Side-chain preferences of a nanobody at the surface of a gene transfer agent family protein

The starting design was a 122-residue nanobody that lay with its framework and all three CDR loops against a largely helical face of its target, a gene transfer agent family protein from unclassified Hyphomicrobiales. All structures and changes in binding described here were predicted by computation, and none was measured.

Target sequence: MTGNIPLFESRTLRFDTAVIALLEETHDASICELASKMTSNNYSSRLVTDIITCALVGGGLSLNEASDLMAERIETADFRSLAALAARLVHPLLFRSTNCA

Starting nanobody: QVQLVETGGGLVQAGGSLRLSCAASGNIDNIVYYGWYRQAPGKQRELVAAIDDEGRIAYADSVQGRFTISRDNAKNAVYLQMNSLTPEDTAVYFCNALDVDEDDDDYGALYWGQGTQVTVSS

In silico complex, binder last:
């Protein structure tokens, strides 16, 4: 098992308004709904990889760079660890309002 | 390792109240998030309420105003006060916790309790 990828540790992983809008459009759901899916184990592999990819873009990579890095890391990473990272990244977004619908 | 144990479930009539408790034990110093979730038969598990390490709280729309999440750090416990219950609230309720160990190479871990049944009769 490999649960941690050093390259992610050296990168800023963050969300801004643009990547949140992209996630919402791509998955036809609010970011609050997507965050709740991650924290409730109701996720697909696509949701996991899209969240991390968008966090890389929010942190400074181009979409092409983030997508290429994620494609490479999917081949070697323990997917449960990637899902845990995605949950870690999005859980603060549950609290953007008092209601998460 | 984190262990979560839910208690407080049971049978209650519509309009009634229940208080669920989630006791956390083990290596709990790095928990950044607790949540209550529920799963009704044939449905996916859904968020009910969550509280983070800064005291921010979120509720599902279906429970807003009726349910209250709180925590007691001295007892390492998280609570869900459920008022004005309806049969639609019938489900198994789960507590979870997100652990982030910043000193490890791990991305984190999501721990779950075993669940407690809440049944609301009409």
């Amino acid at each position: 098992m490999t649960g941690n990828i050093p390259l992610f540790e050296s990168r800023t992983l963050r969300f801004d308004t643009a990547v949140i809008a992209l996630l919402e459009e791509t998955h036809d759901a609010s970011i609050c709904e997507l965050a709740s899916k991650m924290t409730s184990n109701n996720y697909s592999s696509r949701l996991v990889t899209d969240i991390i990819t968008c966090a890389l873009v929010g942190g400074g990579l181009s979409l092409n760079e983030a997508s290429d890095l994620m494609a490479e890391r999917i081949e070697t990473a323990d997917f449960r660890s990637l899902a845990a990272l995605a949950a870690r990244l999005v859980h603060p977004l549950l609290f953007r309002s008092t209601n998460c619908a | 390792q984190v262990q979560l144990v839910e208690t407080g479930g049971g049978l209650v009539q519509a309009g009634g109240s229940l208080r669920l408790s989630c006791a956390a034990s083990g290596n709990i110093d790095n928990i950044v998030y607790y949540g209550w979730y529920r799963q009704a038969p044939g449905k996916q598990r859904e968020l009910v309420a969550a509280i983070d390490d800064e005291g921010r709280i979120a509720y599902a729309d279906s429970v807003q105003g009726r349910f209250t999440i709180s925590r007691d750090n001295a007892k390492n416990a998280v609570y869900l006060q459920m008022n004005s219950l309806t049969p639609e609230d019938t489900a198994v309720y789960f507590c979870n916790a997100l652990d982030v160990d910043e000193d490890d190479d791990d991305y984190g871990a999501l721990y779950w309790g075993q669940g407690t049944q809440v049944t609301v009769s009409s």

With each chain numbered sequentially, the nanobody's Tyr37, Asn96, Leu110 and Trp112 gathered around target residues Thr39 to Asn41. Tyr33 of CDR1 and several CDR2 residues surrounded the target's Phe95, while CDR3 ran past target Leu85, Arg88 and His91. Mutations were made in the nanobody, each time starting from the running best.

The first design had proline in place of Asp105 and glutamate in place of Asp106, and predicted binding was essentially unchanged. In CDR3, Pro105 exchanged a contact with target Asn4 for a backbone hydrogen bond to Arg88, and Glu106 reached the target backbone from Leu7 to Glu9. Binder Tyr33 and Leu98 lost packing, however, which may have offset these gains. Neither mutation was kept.

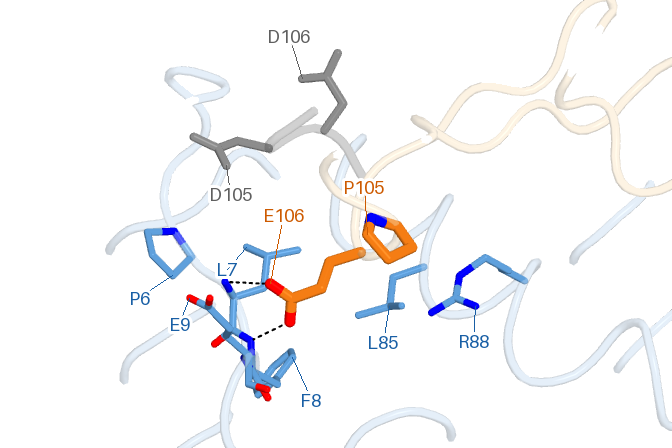
Pro105 and Glu106 near target Leu7, Phe8 and Arg88, with old side chains gray, new ones orange and target residues blue. In every panel, a dashed line is a polar contact in that particular model; only those that persist from model to model count as bonds in the text.

With glutamate in place of Arg56 and tyrosine in place of Leu110, the design ranked far lower. The original residues had rested on target Phe95 and Thr39, respectively. No reliable binding arrangement emerged, so the charge reversal could not be separated from the added bulk.

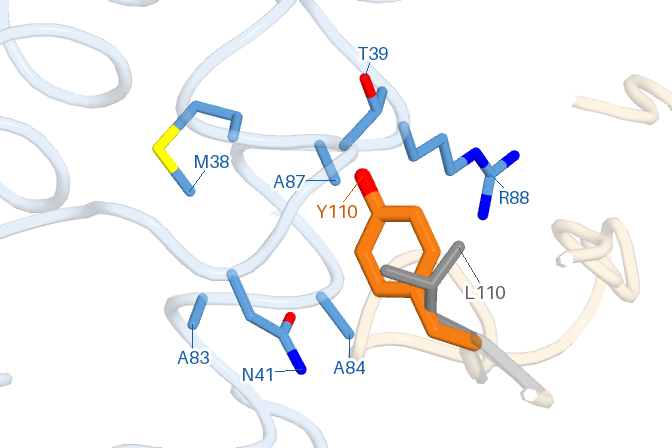
Tyrosine in place of Leu110, overlaid on the earlier pose near target Met38, Thr39 and Asn41.

Lysine in place of Ala58 left predicted affinity about the same. The longer CDR2 side chain still met target Phe95 and extended to Cys100, but the extra reach brought no evident benefit, and alanine stayed.

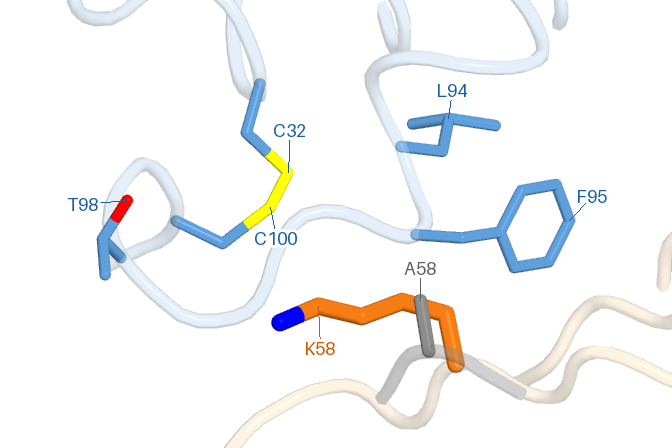
Lysine in place of Ala58, with target Phe95 and Cys100.

Glutamate in place of Leu110 greatly reduced predicted binding, and the complex could not be modelled with confidence. Leucine had covered target Thr39, and a carboxylate there would probably have shed water without finding a compensating charge.

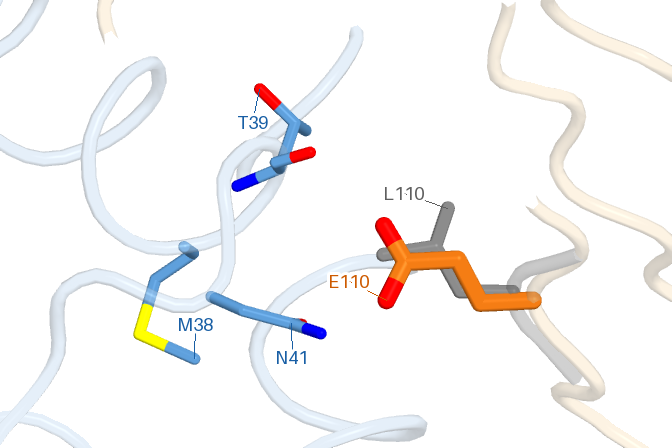
Glutamate in place of Leu110, overlaid on the earlier pose near target Thr39 and Asn41.

Leucine in place of Tyr33, together with glutamate in place of Asp106, increased predicted affinity. Leu33 kept the tyrosine's partners, target Thr39, His91, Leu94 and Phe95, while residue 106 had no stable contact before or after. Elsewhere, binder Asp61 gained target Asn99 and binder Ala50 left Phe95. A compact aliphatic group may have suited this largely nonpolar patch, but neither mutation was tested alone. Both entered the running best.

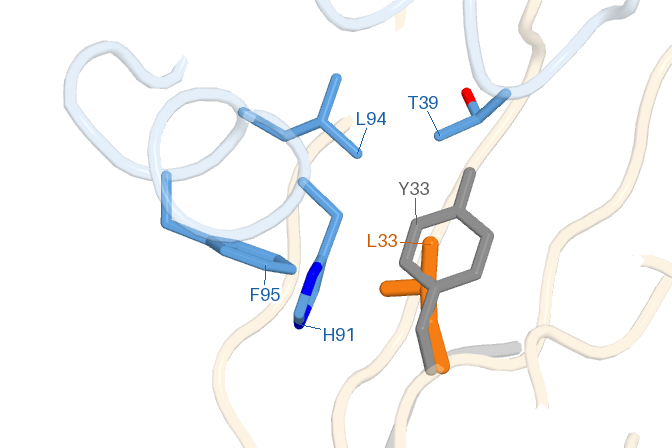
Leucine in place of Tyr33, among target Thr39, His91, Leu94 and Phe95.

The next design carried glutamine in place of Leu33 and proline in place of Leu98, and it ranked far lower. Both leucines had lain against target His91, and without them no dependable pose was found. Added polarity, a constrained CDR3 backbone or both could have been responsible.

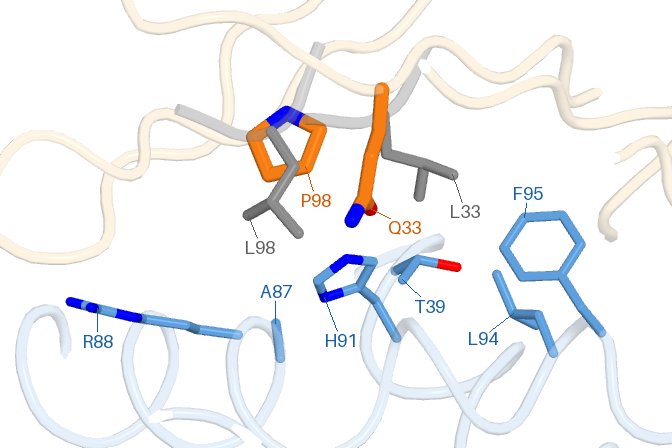
Glutamine and proline in place of Leu33 and Leu98, overlaid on the earlier pose around target His91.

Threonine in place of Ile57 made no clear difference to predicted binding. Either side chain only grazed target Phe95, suggesting a peripheral role for this CDR2 position. Binder Tyr107 lost contact with target Ser81, and the mutation was not retained.

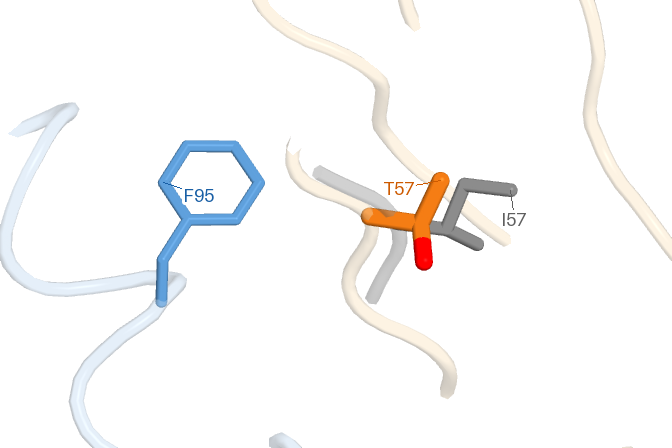
Threonine in place of Ile57, beside target Phe95.

Proline in place of Asp105, now introduced singly, produced a large increase in predicted affinity and was carried forward. The aspartate had no lasting contact in this background, whereas the proline's backbone hydrogen-bonded to target Arg88. Binder Leu98 also gained Arg88, Ala58 gained target Leu94, and Asp104 bonded to target Thr2. Proline restricts backbone rotation and may have held CDR3 in a favorable shape. It had brought no gain when paired with Glu106 alongside Tyr33, so its value apparently depended on context.

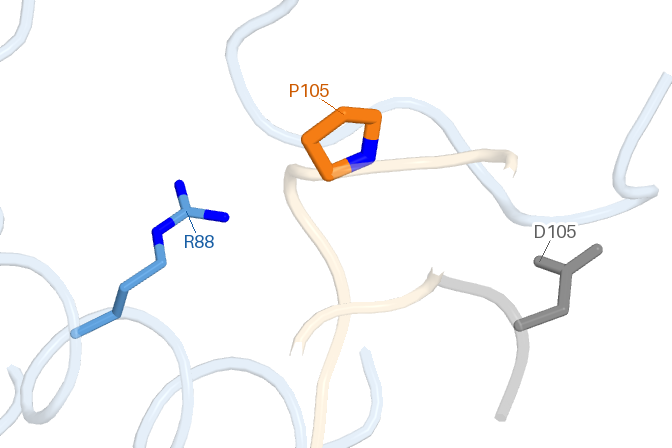
Proline in place of Asp105, with target Arg88 and the old binder overlaid on the new pose.

With proline in place of Tyr107, predicted binding fell sharply. The tyrosine had packed against target Asn4, Ile5, Leu7 and Ser81 and bonded to the Ile5 backbone. Proline made only glancing contacts, and binder Leu98 and Asp104 lost interactions too. A large side chain seemed necessary here to support the loop.

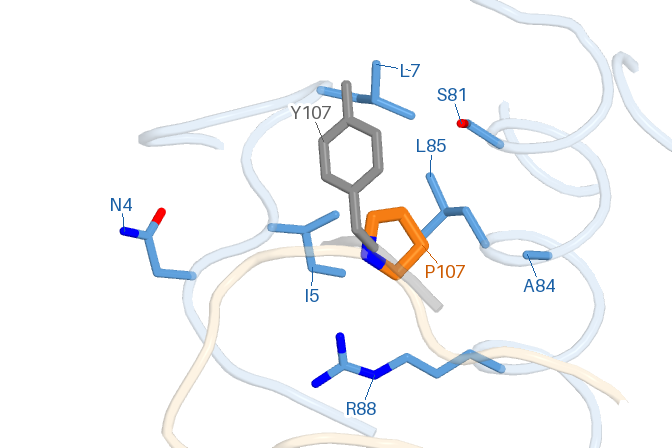
Proline in place of Tyr107, near target Asn4, Ile5, Leu7 and Ser81.

Glutamine in place of Arg56 lowered predicted affinity. Both residues lay against target Phe95, so the contacts alone did not explain the decrease. One possibility was the loss of an attraction between arginine's positive charge and the aromatic ring.

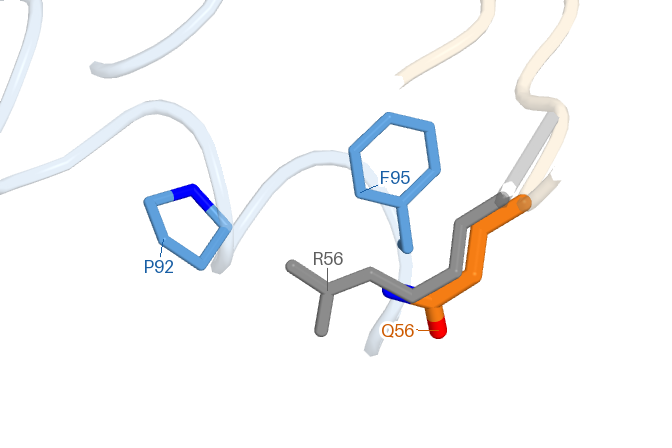
Glutamine in place of Arg56, with target Pro92 and Phe95.

A design combining isoleucine in place of Val32 with serine in place of Leu110 ranked much lower. Residue 32 stayed on target His91, while Ser110 bonded to the Thr39 backbone and touched Ser40 and Asn41. The nanobody shifted, and its Tyr37 lost both packing and a backbone hydrogen bond at Thr39. The small serine may have been a poor substitute for leucine's bulk, although its effect was not isolated.

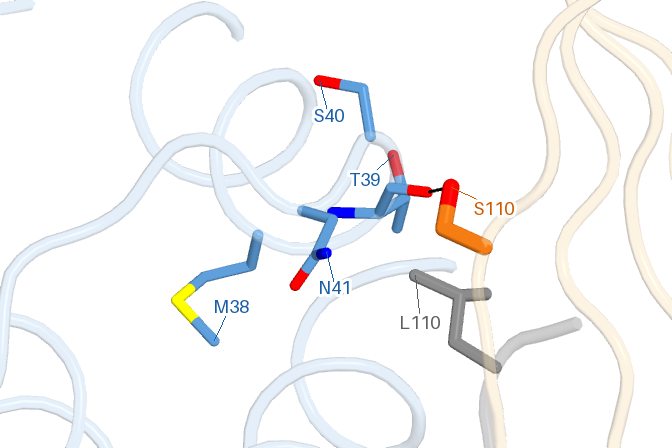
Serine in place of Leu110, near target Thr39, Ser40 and Asn41.

Predicted binding was reduced by asparagine in place of Asp104. The aspartate had hydrogen-bonded to target Thr2 and Asn4, whereas the amide merely brushed Asn4 and Ile5. The charged carboxylate was probably the better acceptor for these polar groups.

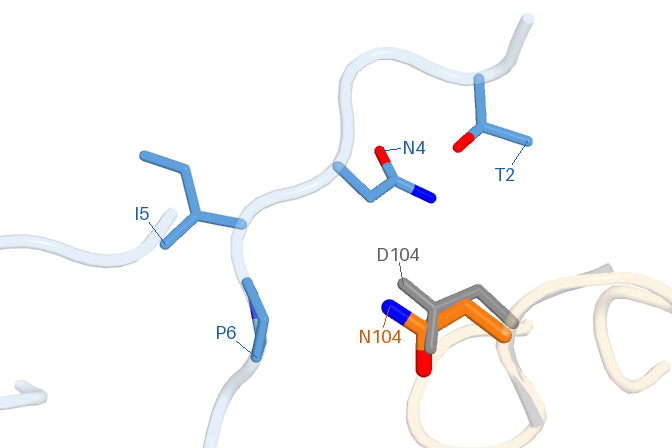
Asparagine in place of Asp104, near target Thr2, Asn4 and Ile5.

Alanine in place of Gly108 improved predicted binding and joined the running best. Glycine had scarcely reached target Ala84, but the added methyl group settled against both Ala84 and Arg88. Filling this small space, and perhaps stiffening CDR3, apparently outweighed the loss of binder Leu98's contacts with Ala87 and Arg88 and of Asp104's bond to Asn4.

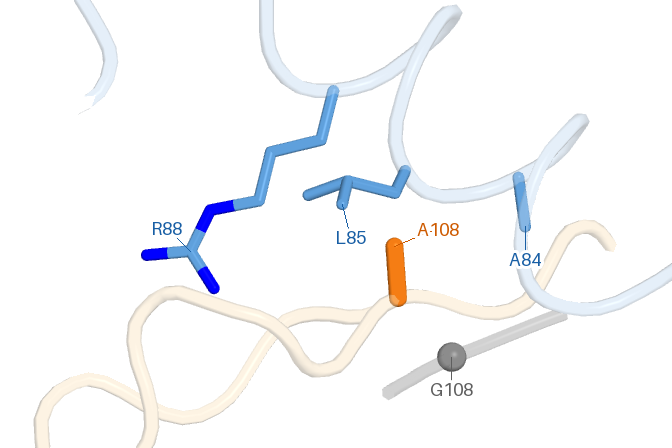
Alanine in place of Gly108, with target Ala84, Leu85 and Arg88.

Threonine in place of Asn96 caused a large decrease in predicted affinity. Asparagine, at the base of CDR3, had hydrogen-bonded to the backbone of target Thr39, while threonine made no consistent contact. Though also polar, it was presumably too short to preserve that bond.

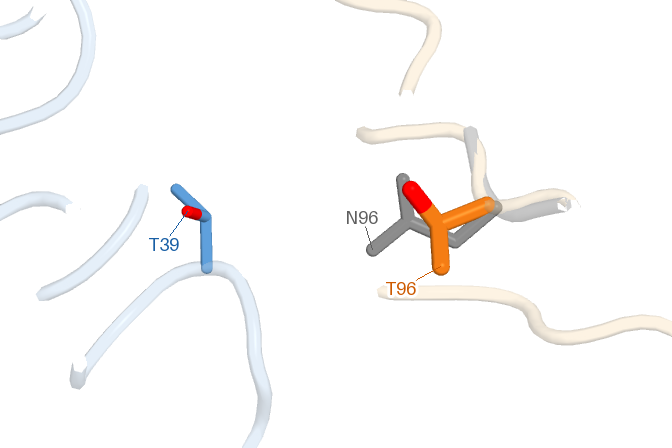
Threonine in place of Asn96, beside target Thr39.

Valine in place of Ile57 left predicted binding effectively unchanged. Like isoleucine and threonine, it sat at the very edge of target Phe95, and the running best kept isoleucine.

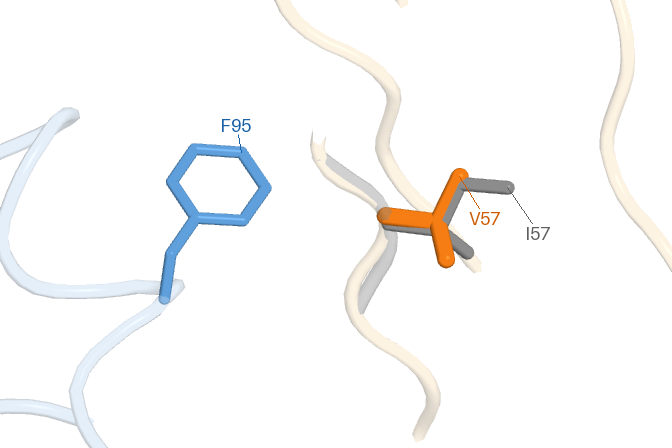
Valine in place of Ile57, beside target Phe95.

When phenylalanine was put in place of Leu110, the design ranked far lower. The ring kept target Thr39 and added Ala87, but binder Trp112 lost target Asn41 and binder Asp61 lost Asn99. Considering the earlier substitutions, this site appeared to require leucine's shape as well as its hydrophobicity.

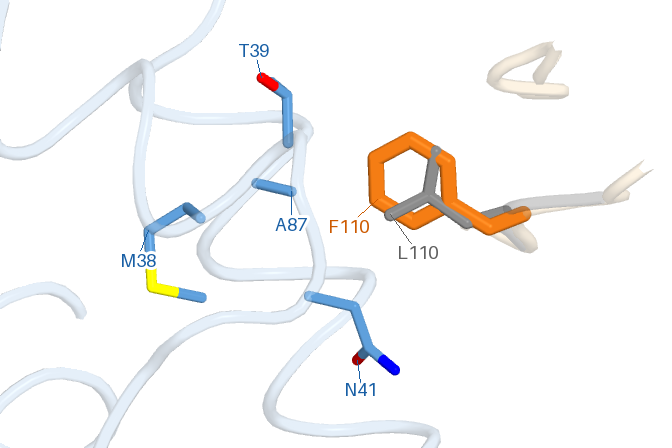
Phenylalanine in place of Leu110, with target Thr39, Asn41 and Ala87.

Asparagine in place of Tyr107 strongly reduced predicted binding. In this background the tyrosine's backbone had bonded to target Arg88, an interaction that gave way to a hydrogen bond with target Asn4. As with proline, removing the aromatic ring may have unsettled the loop.

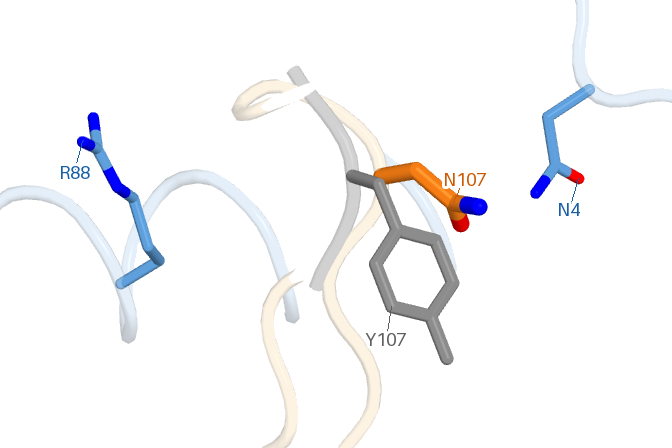
Asparagine in place of Tyr107, with target Asn4 and Arg88.

Glycine in place of Leu98, combined with valine in place of Pro105, decreased predicted affinity steeply. Leu98 had packed against target His91, and Pro105 had lightly touched Leu85 and Arg88. The variant had no credible pose, perhaps because both mutations loosened CDR3, and their contributions remained unresolved.

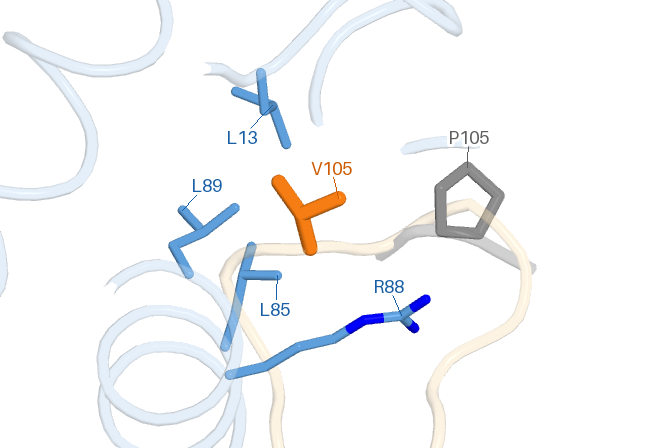
Valine in place of Pro105, overlaid on the earlier pose near target Leu85 and Arg88.

With alanine in place of Val100, the design ranked about level with the running best. The smaller residue still met target Arg88, and binder Leu98 regained contact there, possibly compensating for the lost bulk. Valine was retained.

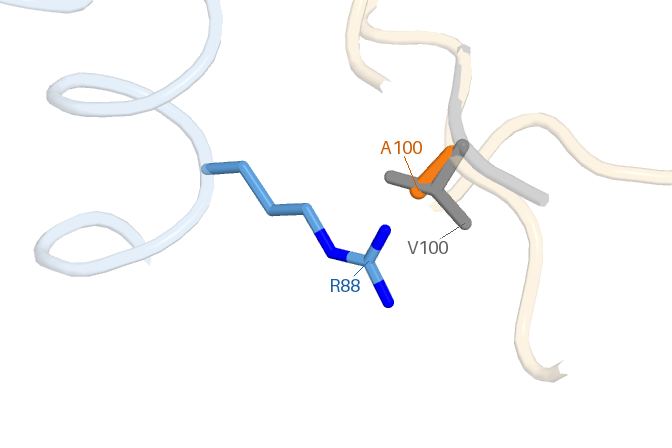
Alanine in place of Val100, beside target Arg88.

The best design overall therefore carried Leu33, Pro105, Glu106 and Ala108. It ranked far higher than the starting design, and its interface was predicted with confidence.

Final nanobody: QVQLVETGGGLVQAGGSLRLSCAASGNIDNIVLYGWYRQAPGKQRELVAAIDDEGRIAYADSVQGRFTISRDNAKNAVYLQMNSLTPEDTAVYFCNALDVDEDDPEYAALYWGQGTQVTVSS

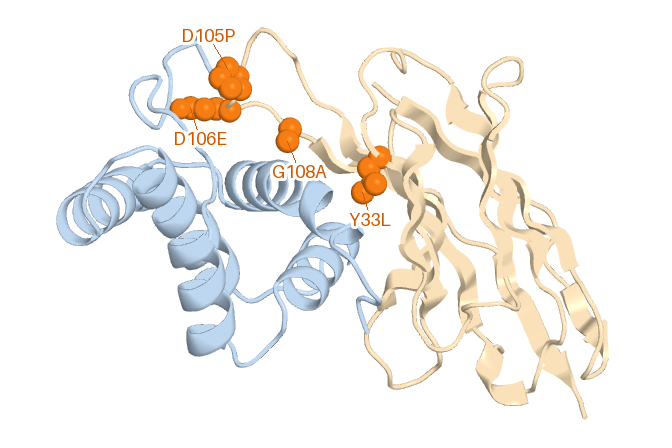
The final complex, with the target pale blue, the binder pale orange and the mutated side chains as orange spheres.

Taken together, the predictions favored a binder that held three parts of the target. Around target Thr39, they called for Asn96 to bond to the backbone and Leu110 to pack alongside, supported by Tyr37 and Trp112. Across target His91, Leu94 and Phe95, they favored Arg56 and were consistent with leucines at binder positions 33 and 98, though those were only changed in combination. Near target Ala84, Arg88 and the N-terminal segment, they favored a CDR3 with acidic Asp104, rigid Pro105, aromatic Tyr107 and small Ala108. In the final model, this loop offered Arg88 several backbone hydrogen bonds, while Glu106 bonded to the backbone of target Leu7 and Phe8.

Binder positions 57, 58 and 100 tolerated the substitutions tried without gain. The changes to avoid, on these predictions, were charged, small polar or aromatic residues at 110, shortening Asn96, removing the ring of Tyr107, and neutralizing Arg56 or Asp104. A new contact was of little predicted value when it displaced those already holding the interface.